The target is 2-amino-4-hydroxy-6-hydroxymethyldihydropteridine pyrophosphokinase from Spirochaetota.

Target sequence: MKSNIIEILLILGSSKENGDQIIKNASIEISKYFFIKKQTKIVKTSSYQVDYTTFFYNQAIVIESNFSVHSILKRMQKIERSFGQKKKNQFWGDRILDIDIIFVGELLYYDSTINIPHEGIYSRQYIKDFINEIGWKNEKFQ

Starting nanobody, numbered sequentially rather than by an antibody scheme: EVQLVESGGGLVQAGGSLRLSCVASGITISNNVLAWYRQPPGNERDWVATISDDYIAYADSVKGRFTVSRDNAKNTLYLQMNSLEPEDTATYYCWDLDSNIWGQGTLVTVSS

Predicted complex (target, then binder):
């Protein structure tokens, strides 16, 4: 009888040179609070710019939780902050770690701080690719 | 075949000690992130401890009583449990983050 356990799809990301290690360390922090049920390989991608190539590292993981959406958000934000923040005196800057909450079970929840499902599920191909790779099943979004 | 196998569980009186072992086969765990979890009867699986090359951490409920370690030559992860309390009663699982492989668990029962 596991009626109060909800699966949550997260996507971790980093644009730092050691982003694969950053994502692995983030998974360690998440595992202290949540059971990690599934994970993809860490995927390195490139974004070509006029003068340089930028690399991004991403991984999808599925965790289990009975916490509320806002409690999950607050925990993930705390983990992001523990990896540090970019200088605040620049408009553009690479984050050290991003944790995106993509799905919380089949929940539809929207407020000023969070959209569940994540707004990128329809527009960002890498999110769609991860949803398929991790085998996320949702009657509303397959 | 790749597997993790826990052993060392059993019945112990409150205040007692047990040492759990998790032996890996089919993979080498020496550079991996390894963890212990436990599942109390009728409850969710809770994190207990994590060890990696440069990192060791414990859940607040076990700090000072439990010690995680590993023996790379024996490809084995350990959990030394001292000052056991009835609340420590659970099935204990080892987990290798790098391969995402879980053991089958070993039961620890702490009697009052």
């Amino acid at each position: 009888m596991k009626s109060n356990i909800i699966e949550i799809l997260l996507i971790l990301g980093s644009s730092k040179e050691n982003g694969d290690q950053i994502i692995k360390n983030a998974s360690i922090e998440i595992s202290k609070y949540f059971f990690i049920k599934k994970q993809t390989k860490i995927v390195k991608t490139s974004s070509y710019q006029v003068d340089y190539t930028t690399f991004f590292y991403n991984q999808a993981i599925v965790i289990e939780s009975n916490f509320s959406v806002h409690s999950i958000l607050k925990r993930m934000q705390k983990i992001e902050r523990s990896f540090g923040q970019k200088k605040k005196n620049q408009f553009w800057g690479d984050r050290i770690l991003d944790i995106d909450i993509i799905f919380v079970g089949e929940l539809l929840y929207y407020d000023s701080t969070i959209n569940i499902p994540h707004e990128g599920i329809y527009s960002r191909q890498y999110i769609k690719d991860f949803i398929n790779e991790i085998g996320w099943k949702n009657e509303k979004f397959q | 075949e790749v597997q993790l196998v826990e052993s060392g569980g059993g019945l112990v009186q409150a205040g007692g000690s047990l040492r759990l072992s998790c032996v890996a086969s089919g993979i080498t765990i020496s550079n991996n992130v390894l963890a212990w979890y436990r599942q109390p009867p009728g409850n969710e699986r809770d994190w207990v401890a994590t060890i990696s090359d440069d990192y060791i951490a414990y859940a607040d409920s076990v700090k000072g009583r439990f010690t995680v370690s590993r023996d790379n030559a024996k490809n084995t992860l350990y959990l030394q449990m001292n000052s056991l309390e009835p609340e420590d009663t659970a099935t204990y699982y080892c987990w290798d983050l790098d391969s995402n492989i879980w053991g089958q668990g070993t039961l620890v029962t702490v009697s009052s």

All structures and outcomes described here were predicted by computation, and none was measured in an experiment.

Trial 1 introduced W95V/D98Q into CDR3 and was inferior by the score to its parent, the starting design. The binder's Trp95 had rested against target Ser31 and Ile36, while its Asp98 formed a salt bridge with target Lys24. Valine offers far less surface than tryptophan, and glutamine has no charge to pair with lysine. Either loss may have mattered, but the variant could not be placed reliably on the target.

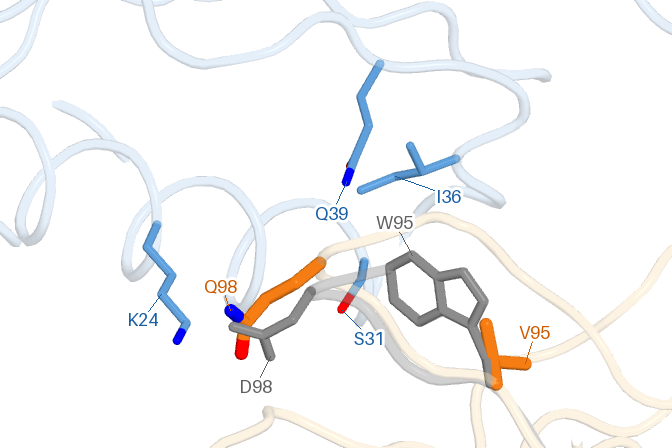
W95V/D98Q is shown near target Lys24, Ser31, Ile36 and Gln39, with old side chains in gray, new ones in orange and target residues in blue. In every panel, a dashed line is a polar contact in that particular model; the text goes by what most predictions agree on, which may be fewer bonds.

In trial 2, Y55F/L97Q was disfavored by the calculation. Tyr55 in CDR2 had lain against target Ile28 and Lys32 and hydrogen-bonded to the lysine, while Leu97 in CDR3 touched target Ser27 and bonded through its backbone to Gln39. Phenylalanine lacks the tyrosine hydroxyl, and glutamine makes a nonpolar contact polar. No dependable pose emerged to show which mattered.

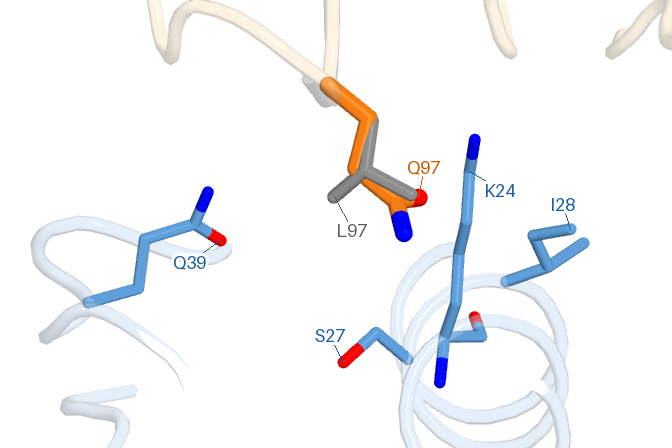
L97Q is shown with target Lys24, Ser27, Ile28 and Gln39.

Trial 3, W95Y/D98M, was predicted to bind more weakly than the parent. Tyrosine kept an aromatic ring at binder position 95, though a smaller one, and methionine could not reproduce the salt bridge to target Lys24. The binding mode was uncertain, so neither change could be judged alone.

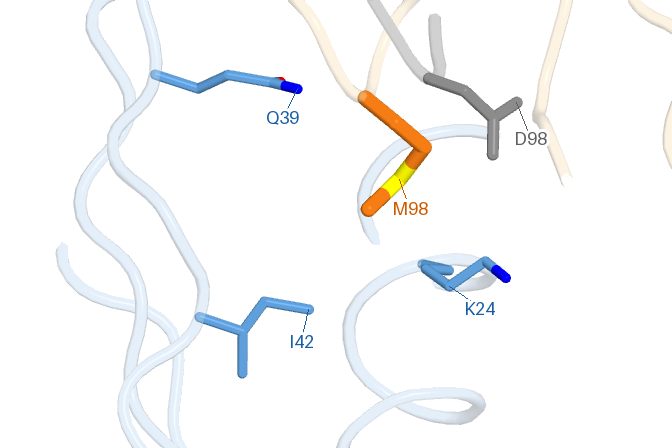
D98M is shown with target Lys24, Gln39 and Ile42.

The Y55L/L97I/D98S combination of trial 4 was computed to be unfavorable. It removed the binder's ring beside target Lys32, moved a side-chain branch closer to the backbone near target Ser27, and neutralized the partner of Lys24. Whether the remaining hydrocarbon could still pack was unclear, because the model found no convincing arrangement.

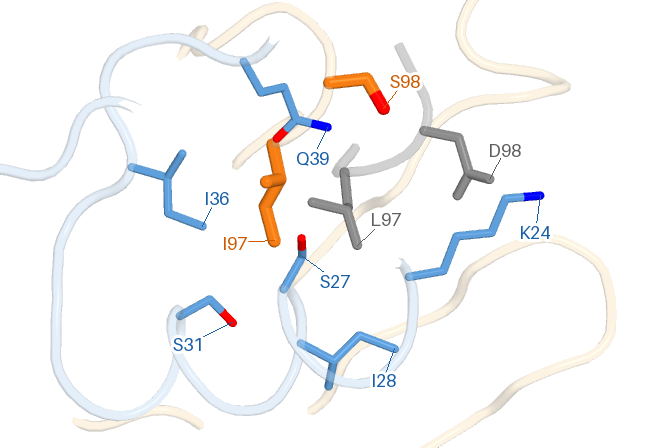
L97I/D98S is shown with target Lys24, Ser27, Ile28, Ser31, Ile36 and Gln39.

Trial 5 tested N31L/Y55R/L97G, which the calculation also disfavored. Asn31 in CDR1 had only grazed target Lys24. Arginine at binder position 55 might have been repelled by target Lys32, and glycine at 97 left no side chain to meet Ser27. Without a trustworthy pose, these remained inferences from the parent.

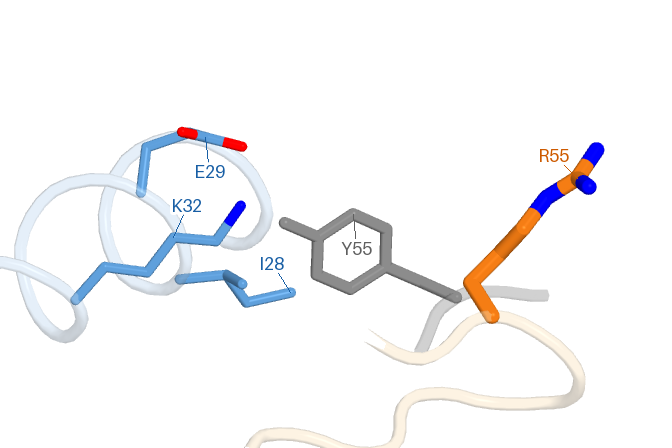
Y55R is shown with target Ile28, Glu29 and Lys32.

With Y55R/D98E/N100G, trial 6 was inferior by the score. Glutamate preserved the negative charge facing target Lys24, but arginine again brought positive charge toward Lys32, and glycine removed the CDR3 side chain that had leaned on target Gln39. The complex was too uncertain to separate these effects.

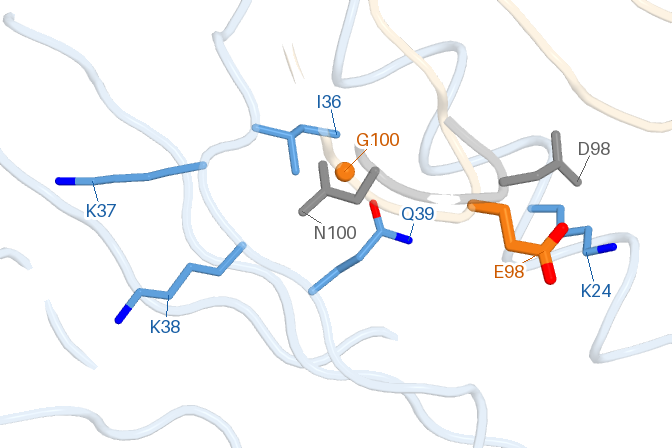
D98E/N100G is shown with target Lys24, Ile36, Lys37, Lys38 and Gln39.

Weaker binding was predicted for Y55V/D98S in trial 7. The binder gave up both its hydrogen-bonding group for target Lys32 and its charged partner for Lys24. Losing polar contacts to both lysines was a plausible cause, although the new contacts could not be established.

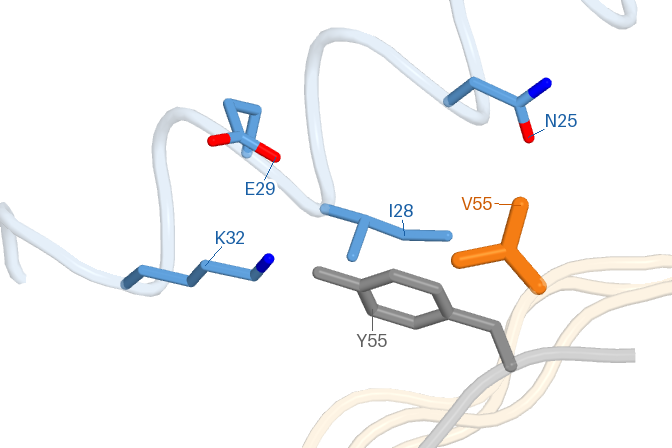
Y55V is shown with target Asn25, Ile28, Glu29 and Lys32.

Trial 8 combined Y55S/W95Y/L97P and was computed to be unfavorable, so the starting design remained the parent. The side chains facing target Ile28 and Ile36 both shrank. Proline also restricts the backbone and lacks an amide hydrogen, which could have disturbed the bond from binder residue 97 to target Gln39. Again, no pose was credible.

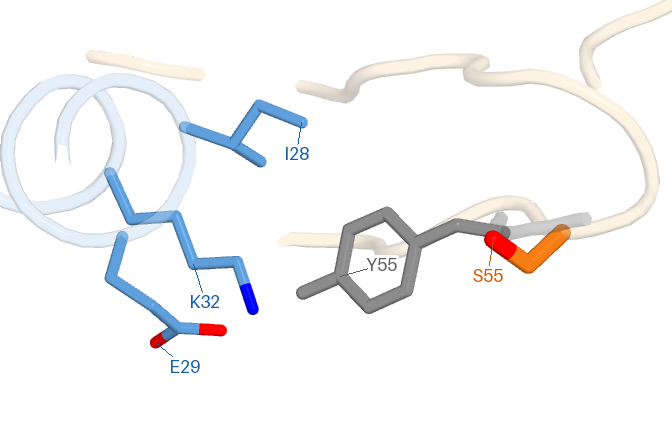
Y55S is shown with target Ile28, Glu29 and Lys32.

In trial 9, V33Y/D54W/A57E was predicted to bind far more tightly, and it became the parent. All three changes faced one target helix. In CDR1, Tyr33 kept valine's packing against target Lys24 and Ile28 and added a hydrogen bond to Asn25. In CDR2, Asp54 had made no lasting contact, whereas Trp54 reached target Gln21. Ala57 had scarcely met target Lys32, but Glu57 formed a salt bridge with it, despite lying near the like charge of target Glu29.

Elsewhere, the binder's Thr50 and Trp95 gained packing on Ile28, and the Asp98 backbone bonded to Gln39. Framework residues Glu44 and Arg45 lost touch with target Ile5 and Phe35, respectively. Fuller coverage of the helix probably outweighed those losses, though no single change could be credited.

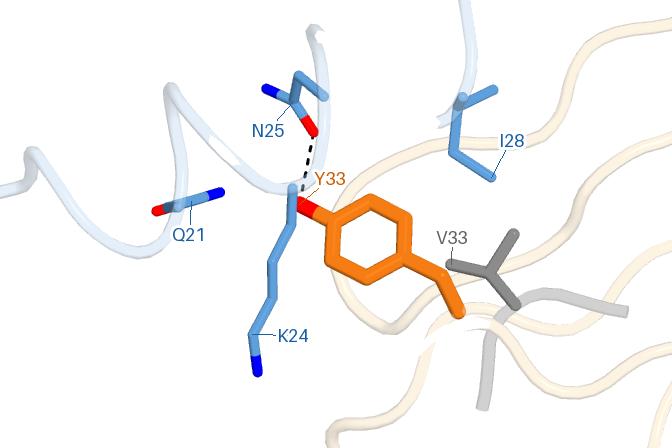
V33Y is shown with target Gln21, Lys24, Asn25 and Ile28.

Trial 10 added T50V/N100L, which was strongly favored by the calculation and carried forward. In CDR2, Val50 kept threonine's contact with target Ile28 but offered a methyl in place of a hydroxyl, a better match for a hydrocarbon neighbor. In the parent, Asn100 had hydrogen-bonded to the backbone of target Ile36 and Lys37 and touched Gln39. Leu100 gave up those bonds and spread across Ile36, Lys38 and Gln39, while the binder's Trp95 lost its contact with Ile28. The pair's gain suggested that nonpolar packing can repay lost hydrogen bonds, and even lysine and glutamine have hydrocarbon stretches for a leucine to cover.

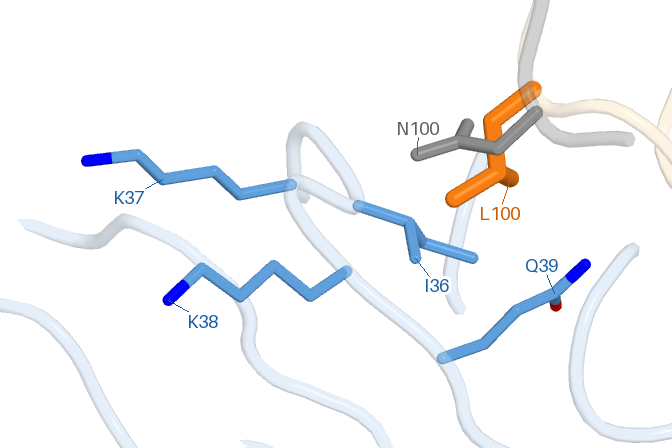
N100L is shown with target Ile36, Lys37, Lys38 and Gln39.

Y33P/D98E, in trial 11, was inferior by the score to this new parent. Pro33 still touched target Ile28 but lost tyrosine's packing on Lys24 and Asn25, along with the hydrogen bond to Asn25. Glu98 retained both the salt bridge to target Lys24 and the backbone bond to Gln39. The binder's Leu97 lost contact with Lys24 and Ile28, while its Arg45 and Trp95 gained contact with Phe35 and Ile36, respectively. Thinner packing on the helix seemed the likeliest cause, although the longer acid could have contributed.

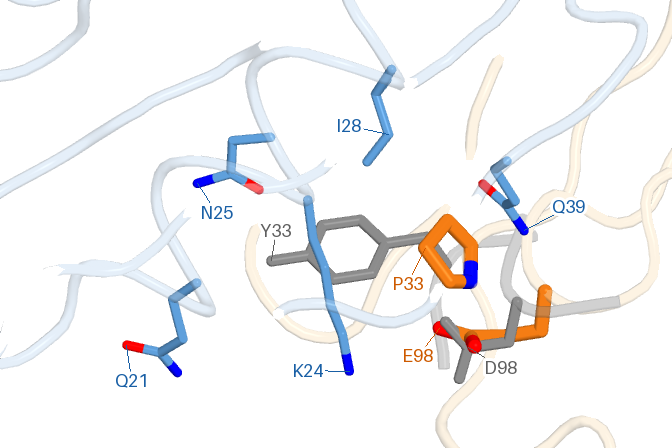
Y33P/D98E is shown with target Gln21, Lys24, Asn25, Ile28 and Gln39.

Trial 12, Y33D/Y55Q/W95S, was computed to be highly unfavorable. By then the binder's Tyr55 only brushed target Asn25 and Ile28, but Tyr33 covered Lys24, Asn25 and Ile28, and Trp95 rested on Ser31. Replacing these two rings with small polar groups presumably stripped away useful surface, and the variant had no well-defined pose.

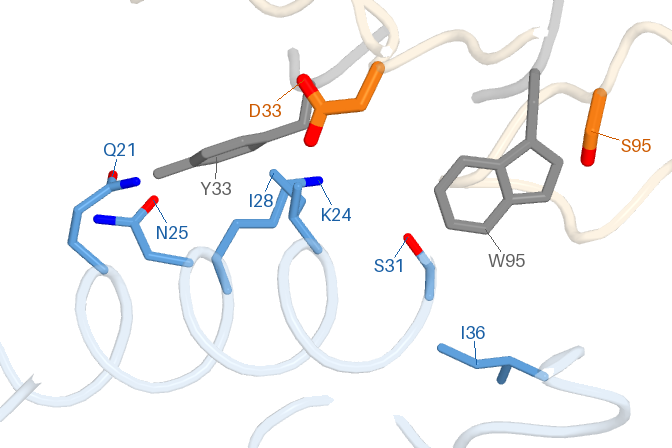
Y33D/W95S is shown with target Gln21, Lys24, Asn25, Ile28, Ser31 and Ile36.

For W54V/L97Q/L100I in trial 13, much weaker binding was predicted. Valine was probably too short to reach target Gln21 as Trp54 had. Glutamine put a polar group where Leu97 had packed on target Lys24, Ser27 and Ile28, and isoleucine reshaped the side chain covering Ile36, Lys38 and Gln39. The placement was unreliable, leaving each change's share unknown.

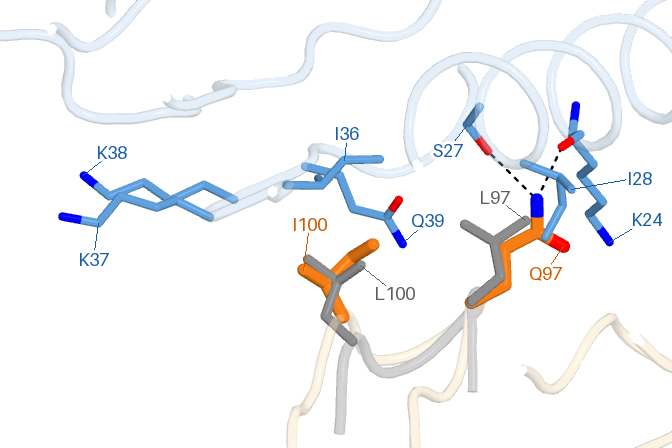
L97Q/L100I is shown with target Lys24, Ser27, Ile28, Ile36, Lys37, Lys38 and Gln39.

The calculation strongly disfavored W95H/L100P in trial 14. Histidine offered target Ser31 a smaller, more polar ring, while proline shortened the reach toward Ile36, Lys38 and Gln39 and may have distorted CDR3. The model gave no secure pose against which to check either idea.

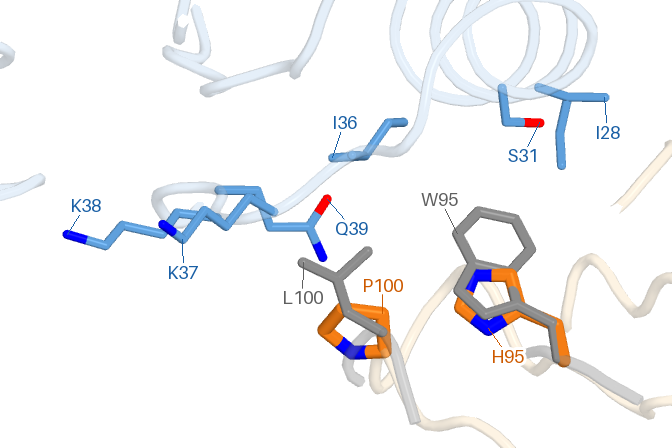
W95H/L100P is shown with target Ile28, Ser31, Ile36, Lys37, Lys38 and Gln39.

Trial 15 applied W54F/Y55G to the design from trial 10, proved superior by the score, and was kept. Where Trp54 had touched target Gln21, Phe54 packed on Asn25 and on Phe83 in another helix. Gly55 made no steady contact, but the tyrosine it replaced had already become marginal. The binder's Asp53 now hydrogen-bonded to Asn25 through both backbone and side chain, Tyr33 lost its contacts with Asn25, and Val50 gained packing on Lys32. Glycine's flexibility may have let CDR2 settle differently, though the two changes were not tested separately.

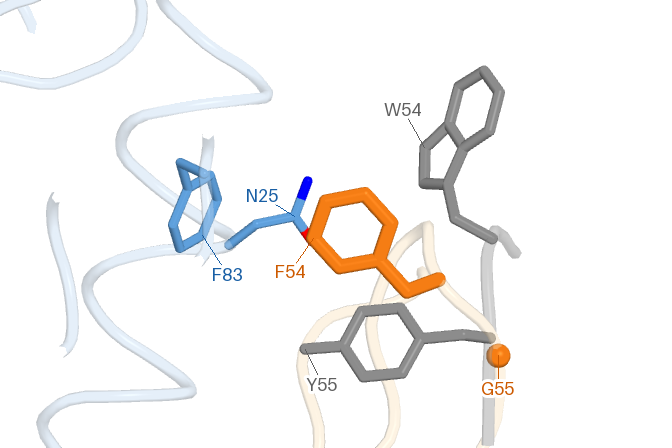
W54F/Y55G is shown with target Asn25 and Phe83.

This was the best design overall, carrying V33Y/T50V/D54F/Y55G/A57E/N100L relative to the start. It was predicted to bind far more tightly than the starting nanobody, and its interface was modelled with confidence.

Final sequence: EVQLVESGGGLVQAGGSLRLSCVASGITISNNYLAWYRQPPGNERDWVAVISDFGIEYADSVKGRFTVSRDNAKNTLYLQMNSLEPEDTATYYCWDLDSLIWGQGTLVTVSS

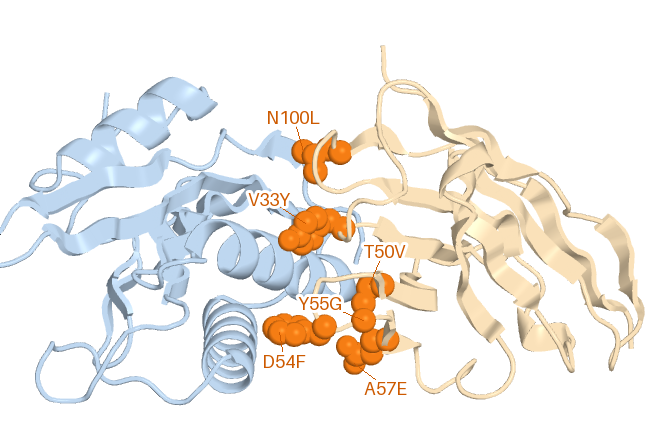
The whole final complex is shown with the target in pale blue, the binder in pale orange and side chains that differ from the start as orange spheres.

Against this target, the predictions favor broad packing on the helix around Ile28, supplied by the binder's Tyr33, Val50, Ser52 and Leu97. They favor acidic side chains at binder positions 57 and 98, facing target Lys32 and Lys24, and a hydrogen-bonding partner for Asn25, here Asp53. An aromatic residue at 54 can reach target Phe83, with glycine accepted beside it in the final arrangement. Toward the target's loop and strand, the favored pattern is Trp95 on Ser31 and Ile36, Leu100 across Ile36, Lys38 and Gln39, and backbone bonds from binder residues 97 and 98 to Gln39. Framework Tyr37, Trp47 and Trp102, which were never varied, meet target Ser31, Lys32 and Phe35, respectively.

The calculations argue against shrinking Tyr33 or Trp95, replacing Leu97, neutralizing Asp98, or putting proline at these contacts. Since every trial combined changes, these preferences are firmer for the combinations than for any one residue.